An exposed strand edge poses a double chemical problem: its backbone needs hydrogen-bond partners, while the side chains along it mix greasy surface with negative charge. The site on this SnoaL-like domain-containing protein is such an edge, with a methionine-rich N-terminal tail nearby.

The target sequence is MTMTMPGPIAKYFAADRTGGEAFADCFAETAIVRDEGQVHEGRAAILRWKSGASAKYSYTSEPFAIEQDGEKTIVLSHLTGNFPGSPIDLRYAFTLEGDRIARLEIGS

The starting minibinder, 92 residues long, is SIEVEADDPRARVEVEDRGDVVLIRIEYNGRVLEFELERRRNRFMLVGFASRGARRFSAYLPSRGNVIDVHVKFRDGDRTERVNVRIRLPPR

All structures and outcomes described here are computed, and none has been measured. Initially, binder strands 5 and 6 lie against target residues E62 to D69. Each round alters the parent sequence, meaning the best design so far.

Round 1 makes M45R in strand 5, where methionine rests on target E62 and P63. The change is predicted to be neutral and is not kept. Arginine retains both contacts and hydrogen-bonds to the target's S61 backbone, but approaches target R17, so repulsion may cancel the gain.

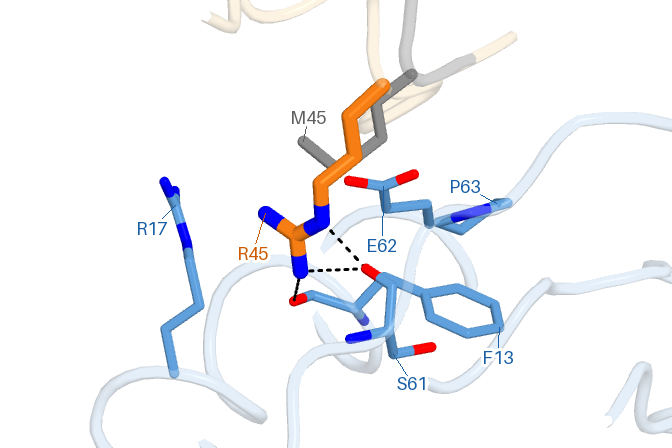
M45R near target R17, S61, E62 and P63, with the old side chain gray, the new one orange and target residues blue. Each close-up shows one of several predicted models, with close polar atoms joined by dashes; the description keeps to bonds found in a majority of the models.

Round 2 tries E16F/L61V. In strand 2, E16 grazes target M1, while loop residue L61 meets target F64 through both backbone and side chain. The pair is predicted to be tolerated, without gain, and the parent sequence stands. F16 finds no lasting partner, and V61 keeps only the backbone hydrogen bond, which may suffice here.

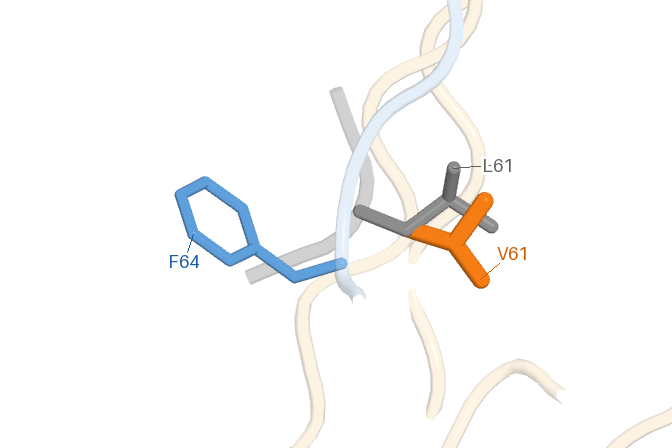
L61V beside target F64.

Round 3, E16N/A59M, changes the same glutamate and a strand 6 alanine whose backbone pairs with target I66. Predicted affinity is lower, and both are dropped. M59 keeps the pairing, N16 has no stable contact, and binder L23 leaves target M1. Neither change can be blamed alone.

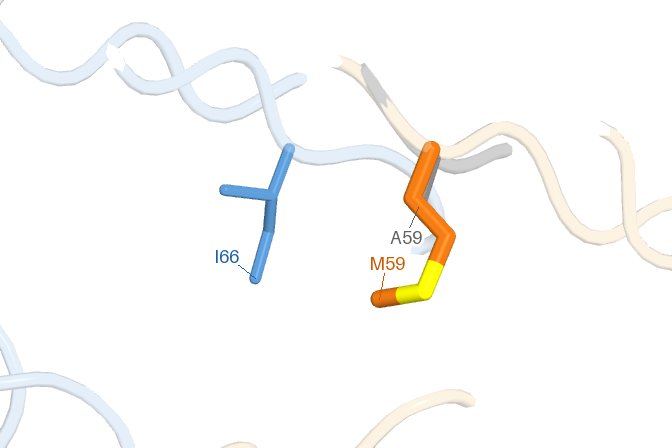
A59M beside target I66.

Round 4 makes E36I in strand 4, where glutamate only brushes target M3 and T4. The modelled interaction is about as strong as before, so E36 stays. Isoleucine and binder L23 both reach target M3, apparently to little effect.

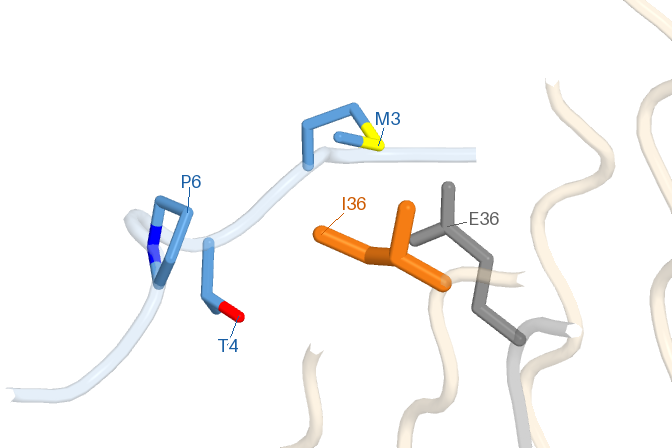
E36I near target M3, T4 and P6.

Round 5 changes its neighbour, F35Y, whose ring has only a marginal contact with target M3. This is predicted to be deleterious and is discarded. Tyrosine gains contact with target I66, so the contacts do not explain the loss.

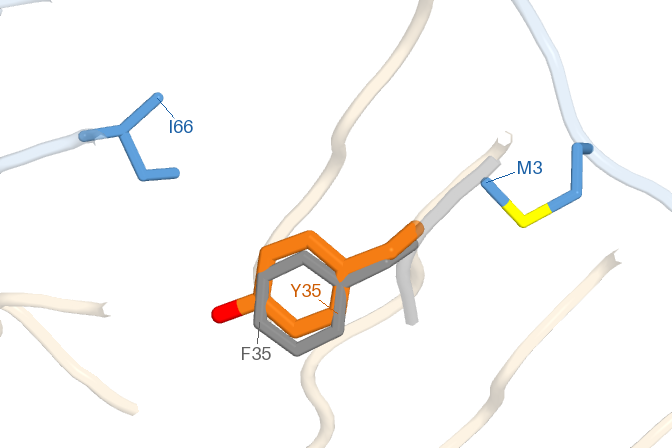
F35Y with target M3 and I66.

Round 6 introduces F49V in strand 5, replacing a ring that lies against target I66 and T73. The change is predicted to stabilize the complex and enters the parent sequence. Valine touches target M5 and I66 and forms backbone hydrogen bonds with T4 and M5, while binder S51 bonds to target T2. The smaller side chain probably lets the tail settle alongside strand 5.

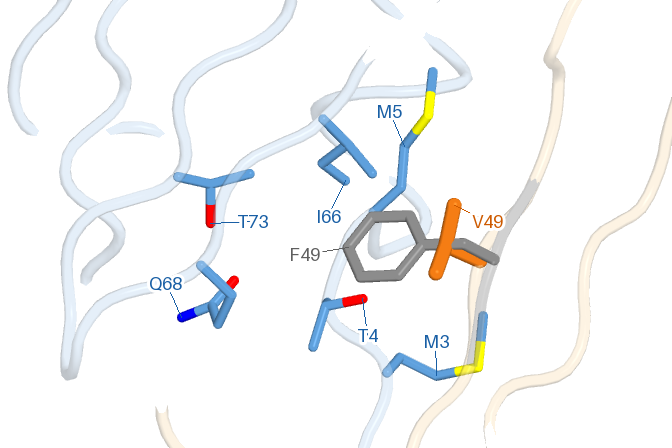
F49V among target T4, M5, I66 and T73.

Round 7, V49W/S51M, replaces both strand 5 residues that now hydrogen-bond to the tail. Predicted affinity is essentially unchanged, and neither is retained. Those bonds vanish and M51 has no steady partner, but tryptophan contacts target I9, I66, T73 and V75 and hydrogen-bonds to Q68. Hydrophobic burial seems to compensate for the lost pairing.

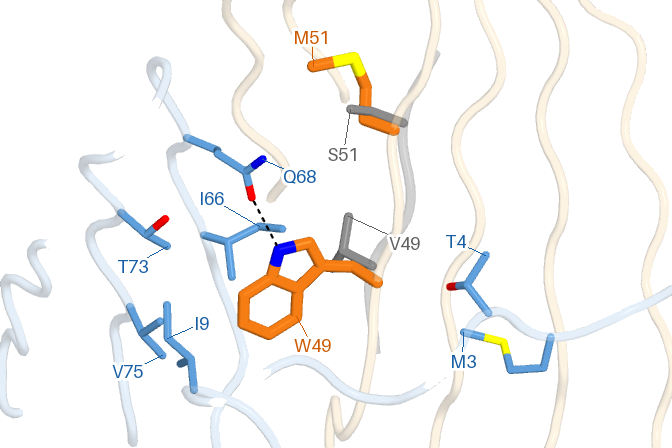
V49W/S51M near target T4, I9, I66, Q68 and V75.

Round 8 makes F57G in strand 6, where phenylalanine leans on target T4 and Q68. This is predicted to be severely damaging, so F57 remains. Glycine preserves the backbone bond to Q68, but the ring's packing is gone and binder S51 releases target T2. Added flexibility may also loosen the strand.

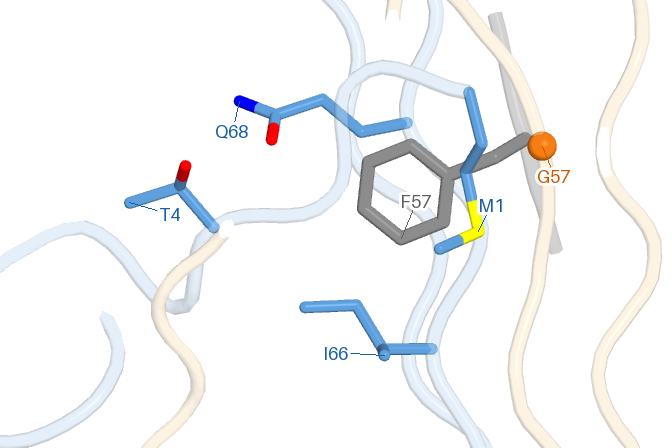
F57G near target T4, I66 and Q68.

Round 9 tests V49W alone, replacing the valine that contacts target T4, M5 and I66. It is predicted to be neutral, and valine stays. The binder shifts its pose, with tryptophan against target I9, I66 and V75 and the backbone of binder R55 bonded to target G70. Again, this looks like an even trade for tail pairing.

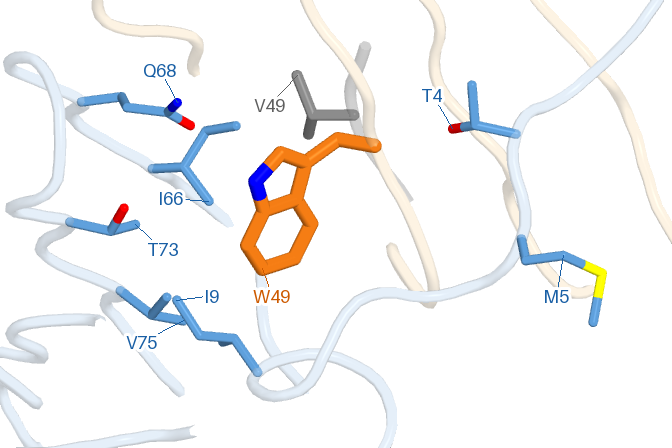
V49W among target M5, I9, I66 and V75.

Round 10 applies V49F/S51R to the two residues paired with target T2, T4 and M5. The modelled interaction gets much weaker, and the pair is rejected. F49 touches target P6, I66 and T73, and R51 lies on Q68. The tail bonds are lost, and phenylalanine may compensate poorly because it misses I9 and V75, though arginine's share is unresolved.

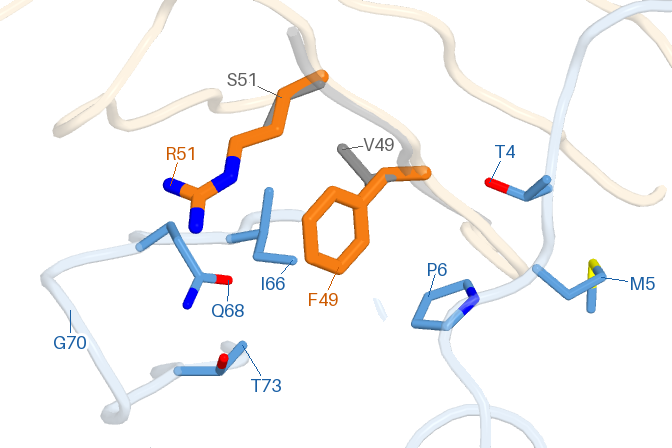
V49F/S51R near target P6, I66, Q68 and T73.

Round 11 makes S58I in strand 6, where serine sits against target E67. The change is predicted to be tolerated but is not adopted. Isoleucine meets the same glutamate, which presumably offers little reward for extra hydrocarbon.

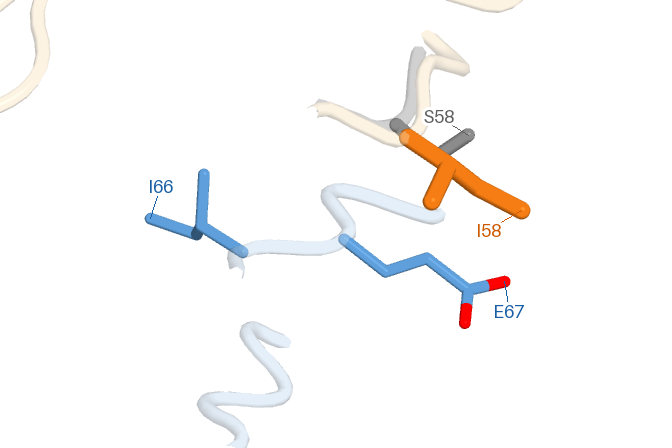
S58I beside target I66 and E67.

Round 12 combines V49W/L61I, replacing the tail-paired valine and the leucine whose backbone bonds to target F64. The combination is predicted to be beneficial and becomes the parent sequence. Tryptophan leaves the tail for target I9, I66 and V75 and hydrogen-bonds to Q68, while binder L23, R25 and E36 pick up the tail's methionines. Since V49W alone is neutral, L61I appears to tip the balance, although its unchanged backbone bond does not show how.

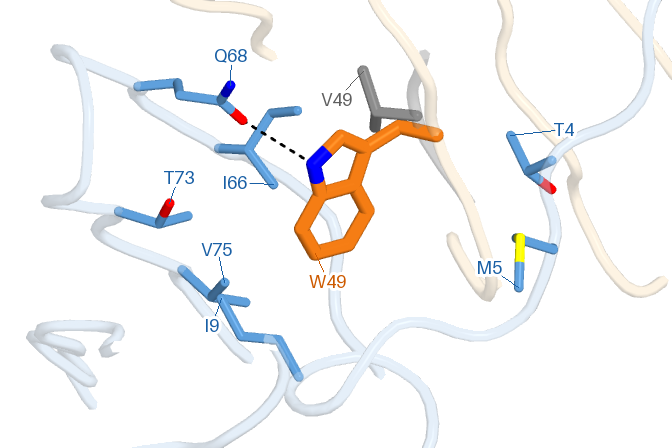
V49W among target I9, I66, Q68 and V75.

Round 13 tries M45R/A50D in strand 5. Methionine now touches target R17, E62 and P63, and alanine skims T4. The pair is predicted to destabilize the complex greatly and is dropped. The variant cannot be placed reliably on the target, so its contacts are unknown.

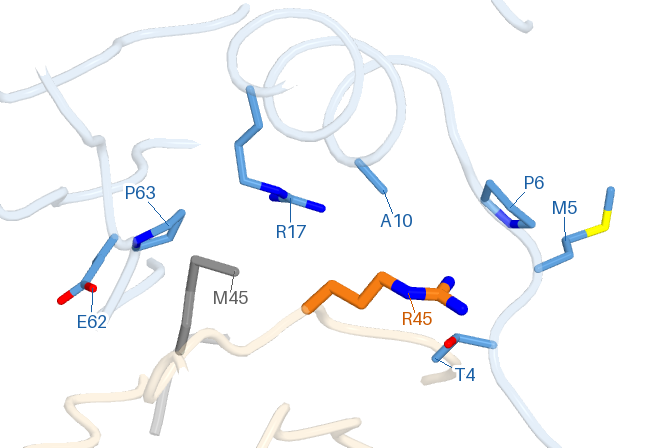
M45R, with the variant overlaid on the earlier design's pose, near target R17, E62 and P63.

Round 14 makes S58I/I61M, at positions contacting target E67 and F64 respectively. Predicted affinity is lower, leaving the parent sequence as it is. Both contacts persist, while target I66 loses binder F57 and gains L46. The earlier tolerance of S58I casts suspicion on methionine, but that result comes from a different background.

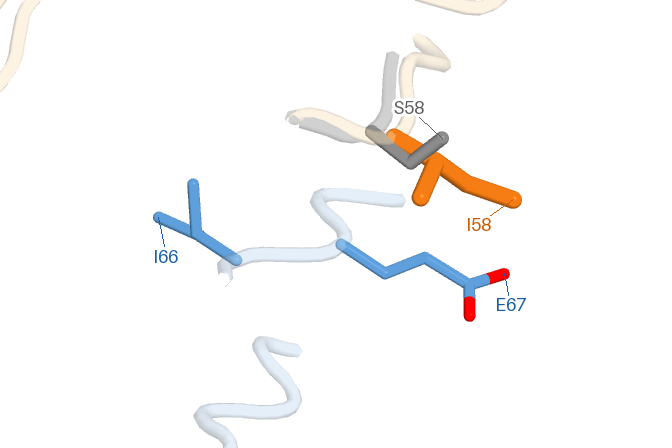
S58I next to target I66 and E67.

Round 15 introduces R55L/F57E. Loop residue R55 pairs with the backbone of target G70, and F57 covers target I66 and Q68. The changes are predicted to be strongly deleterious, and neither is kept. Leucine loses the G70 bond, and glutamate retains only the backbone bond to Q68. Losing the ring is a plausible cause, as with glycine, but the loop change may contribute.

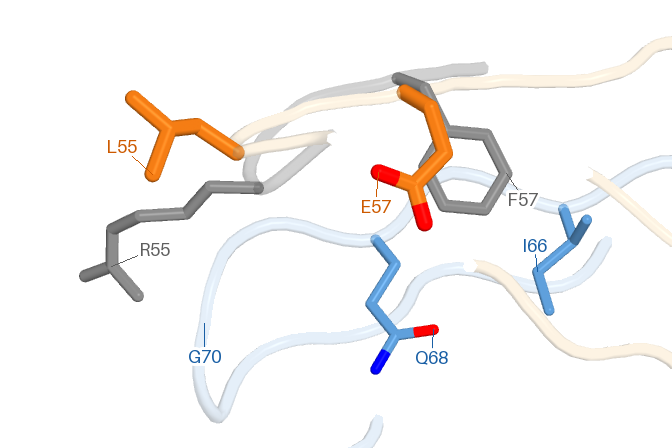
R55L/F57E near target I66, Q68 and G70.

Round 16 returns to M45R alone, replacing the methionine against target R17, E62 and P63. The modelled interaction gets weaker, so methionine stays. Arginine bonds to the backbones of target F13 and S61 but again puts positive charge beside R17. Unlike in round 1, it also displaces a methionine contact with R17, perhaps explaining the added cost. The milder loss than in round 13 suggests that A50D adds harm there.

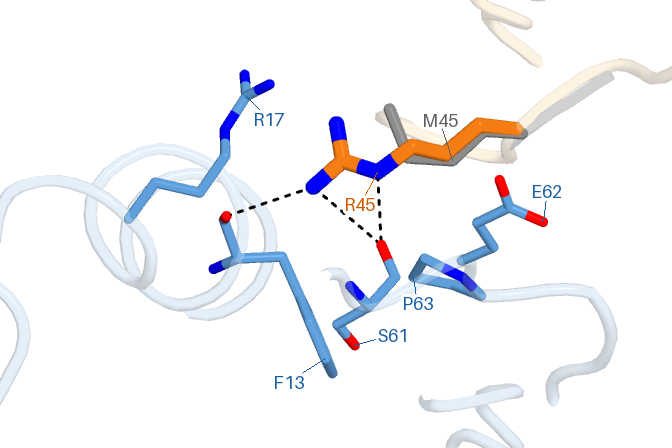
M45R among target F13, R17, S61, E62 and P63.

Round 17 makes E16W/A50R, where glutamate has no persistent target contact and alanine lightly touches target T4. The pair is predicted to be advantageous and is carried forward. Tryptophan settles on target M1 and arginine on M3. Both long side chains may help hold the tail, but their contributions cannot be separated.

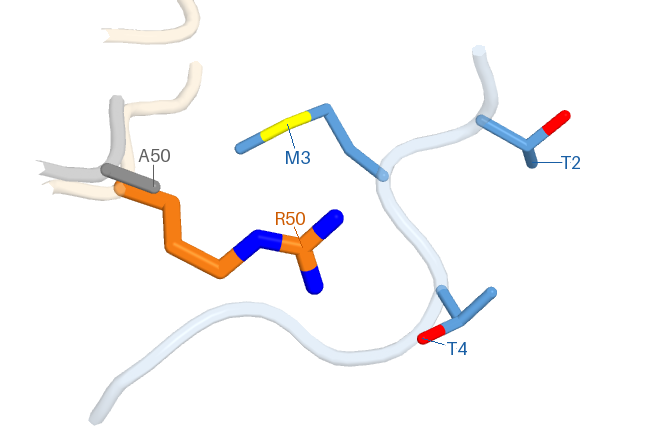
A50R beside target T2, M3 and T4.

The best design carries E16W/F49W/A50R/L61I relative to the start, with much higher predicted affinity and a confidently modelled interface. Its sequence is SIEVEADDPRARVEVWDRGDVVLIRIEYNGRVLEFELERRRNRFMLVGWRSRGARRFSAYIPSRGNVIDVHVKFRDGDRTERVNVRIRLPPR

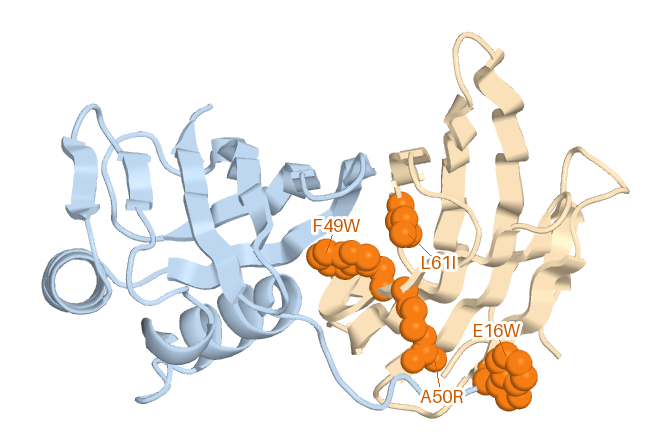
The final complex, with the target pale blue, the binder pale orange and side chains that differ from the start as orange spheres.

The predictions favor a binder that satisfies the target's backbone from P63 to G70, here through positions 46, 55, 57, 59 and 61, with binder R43 and R56 forming salt bridges to target E62 and D69. On that frame they favor an aromatic ring at 57 and uncharged methionine at 45. Position 49 can be small, allowing backbone pairing with the tail, or a tryptophan reaching target I9, I66 and V75, which does better when accompanied by isoleucine at 61. Tryptophan at 16 and arginine at 50 are favored together, covering the tail's methionines. The predictions argue against removing the ring at 57, placing positive charge beside target R17, putting tyrosine at 35 and, less certainly, using aspartate at 50 or methionine at 61.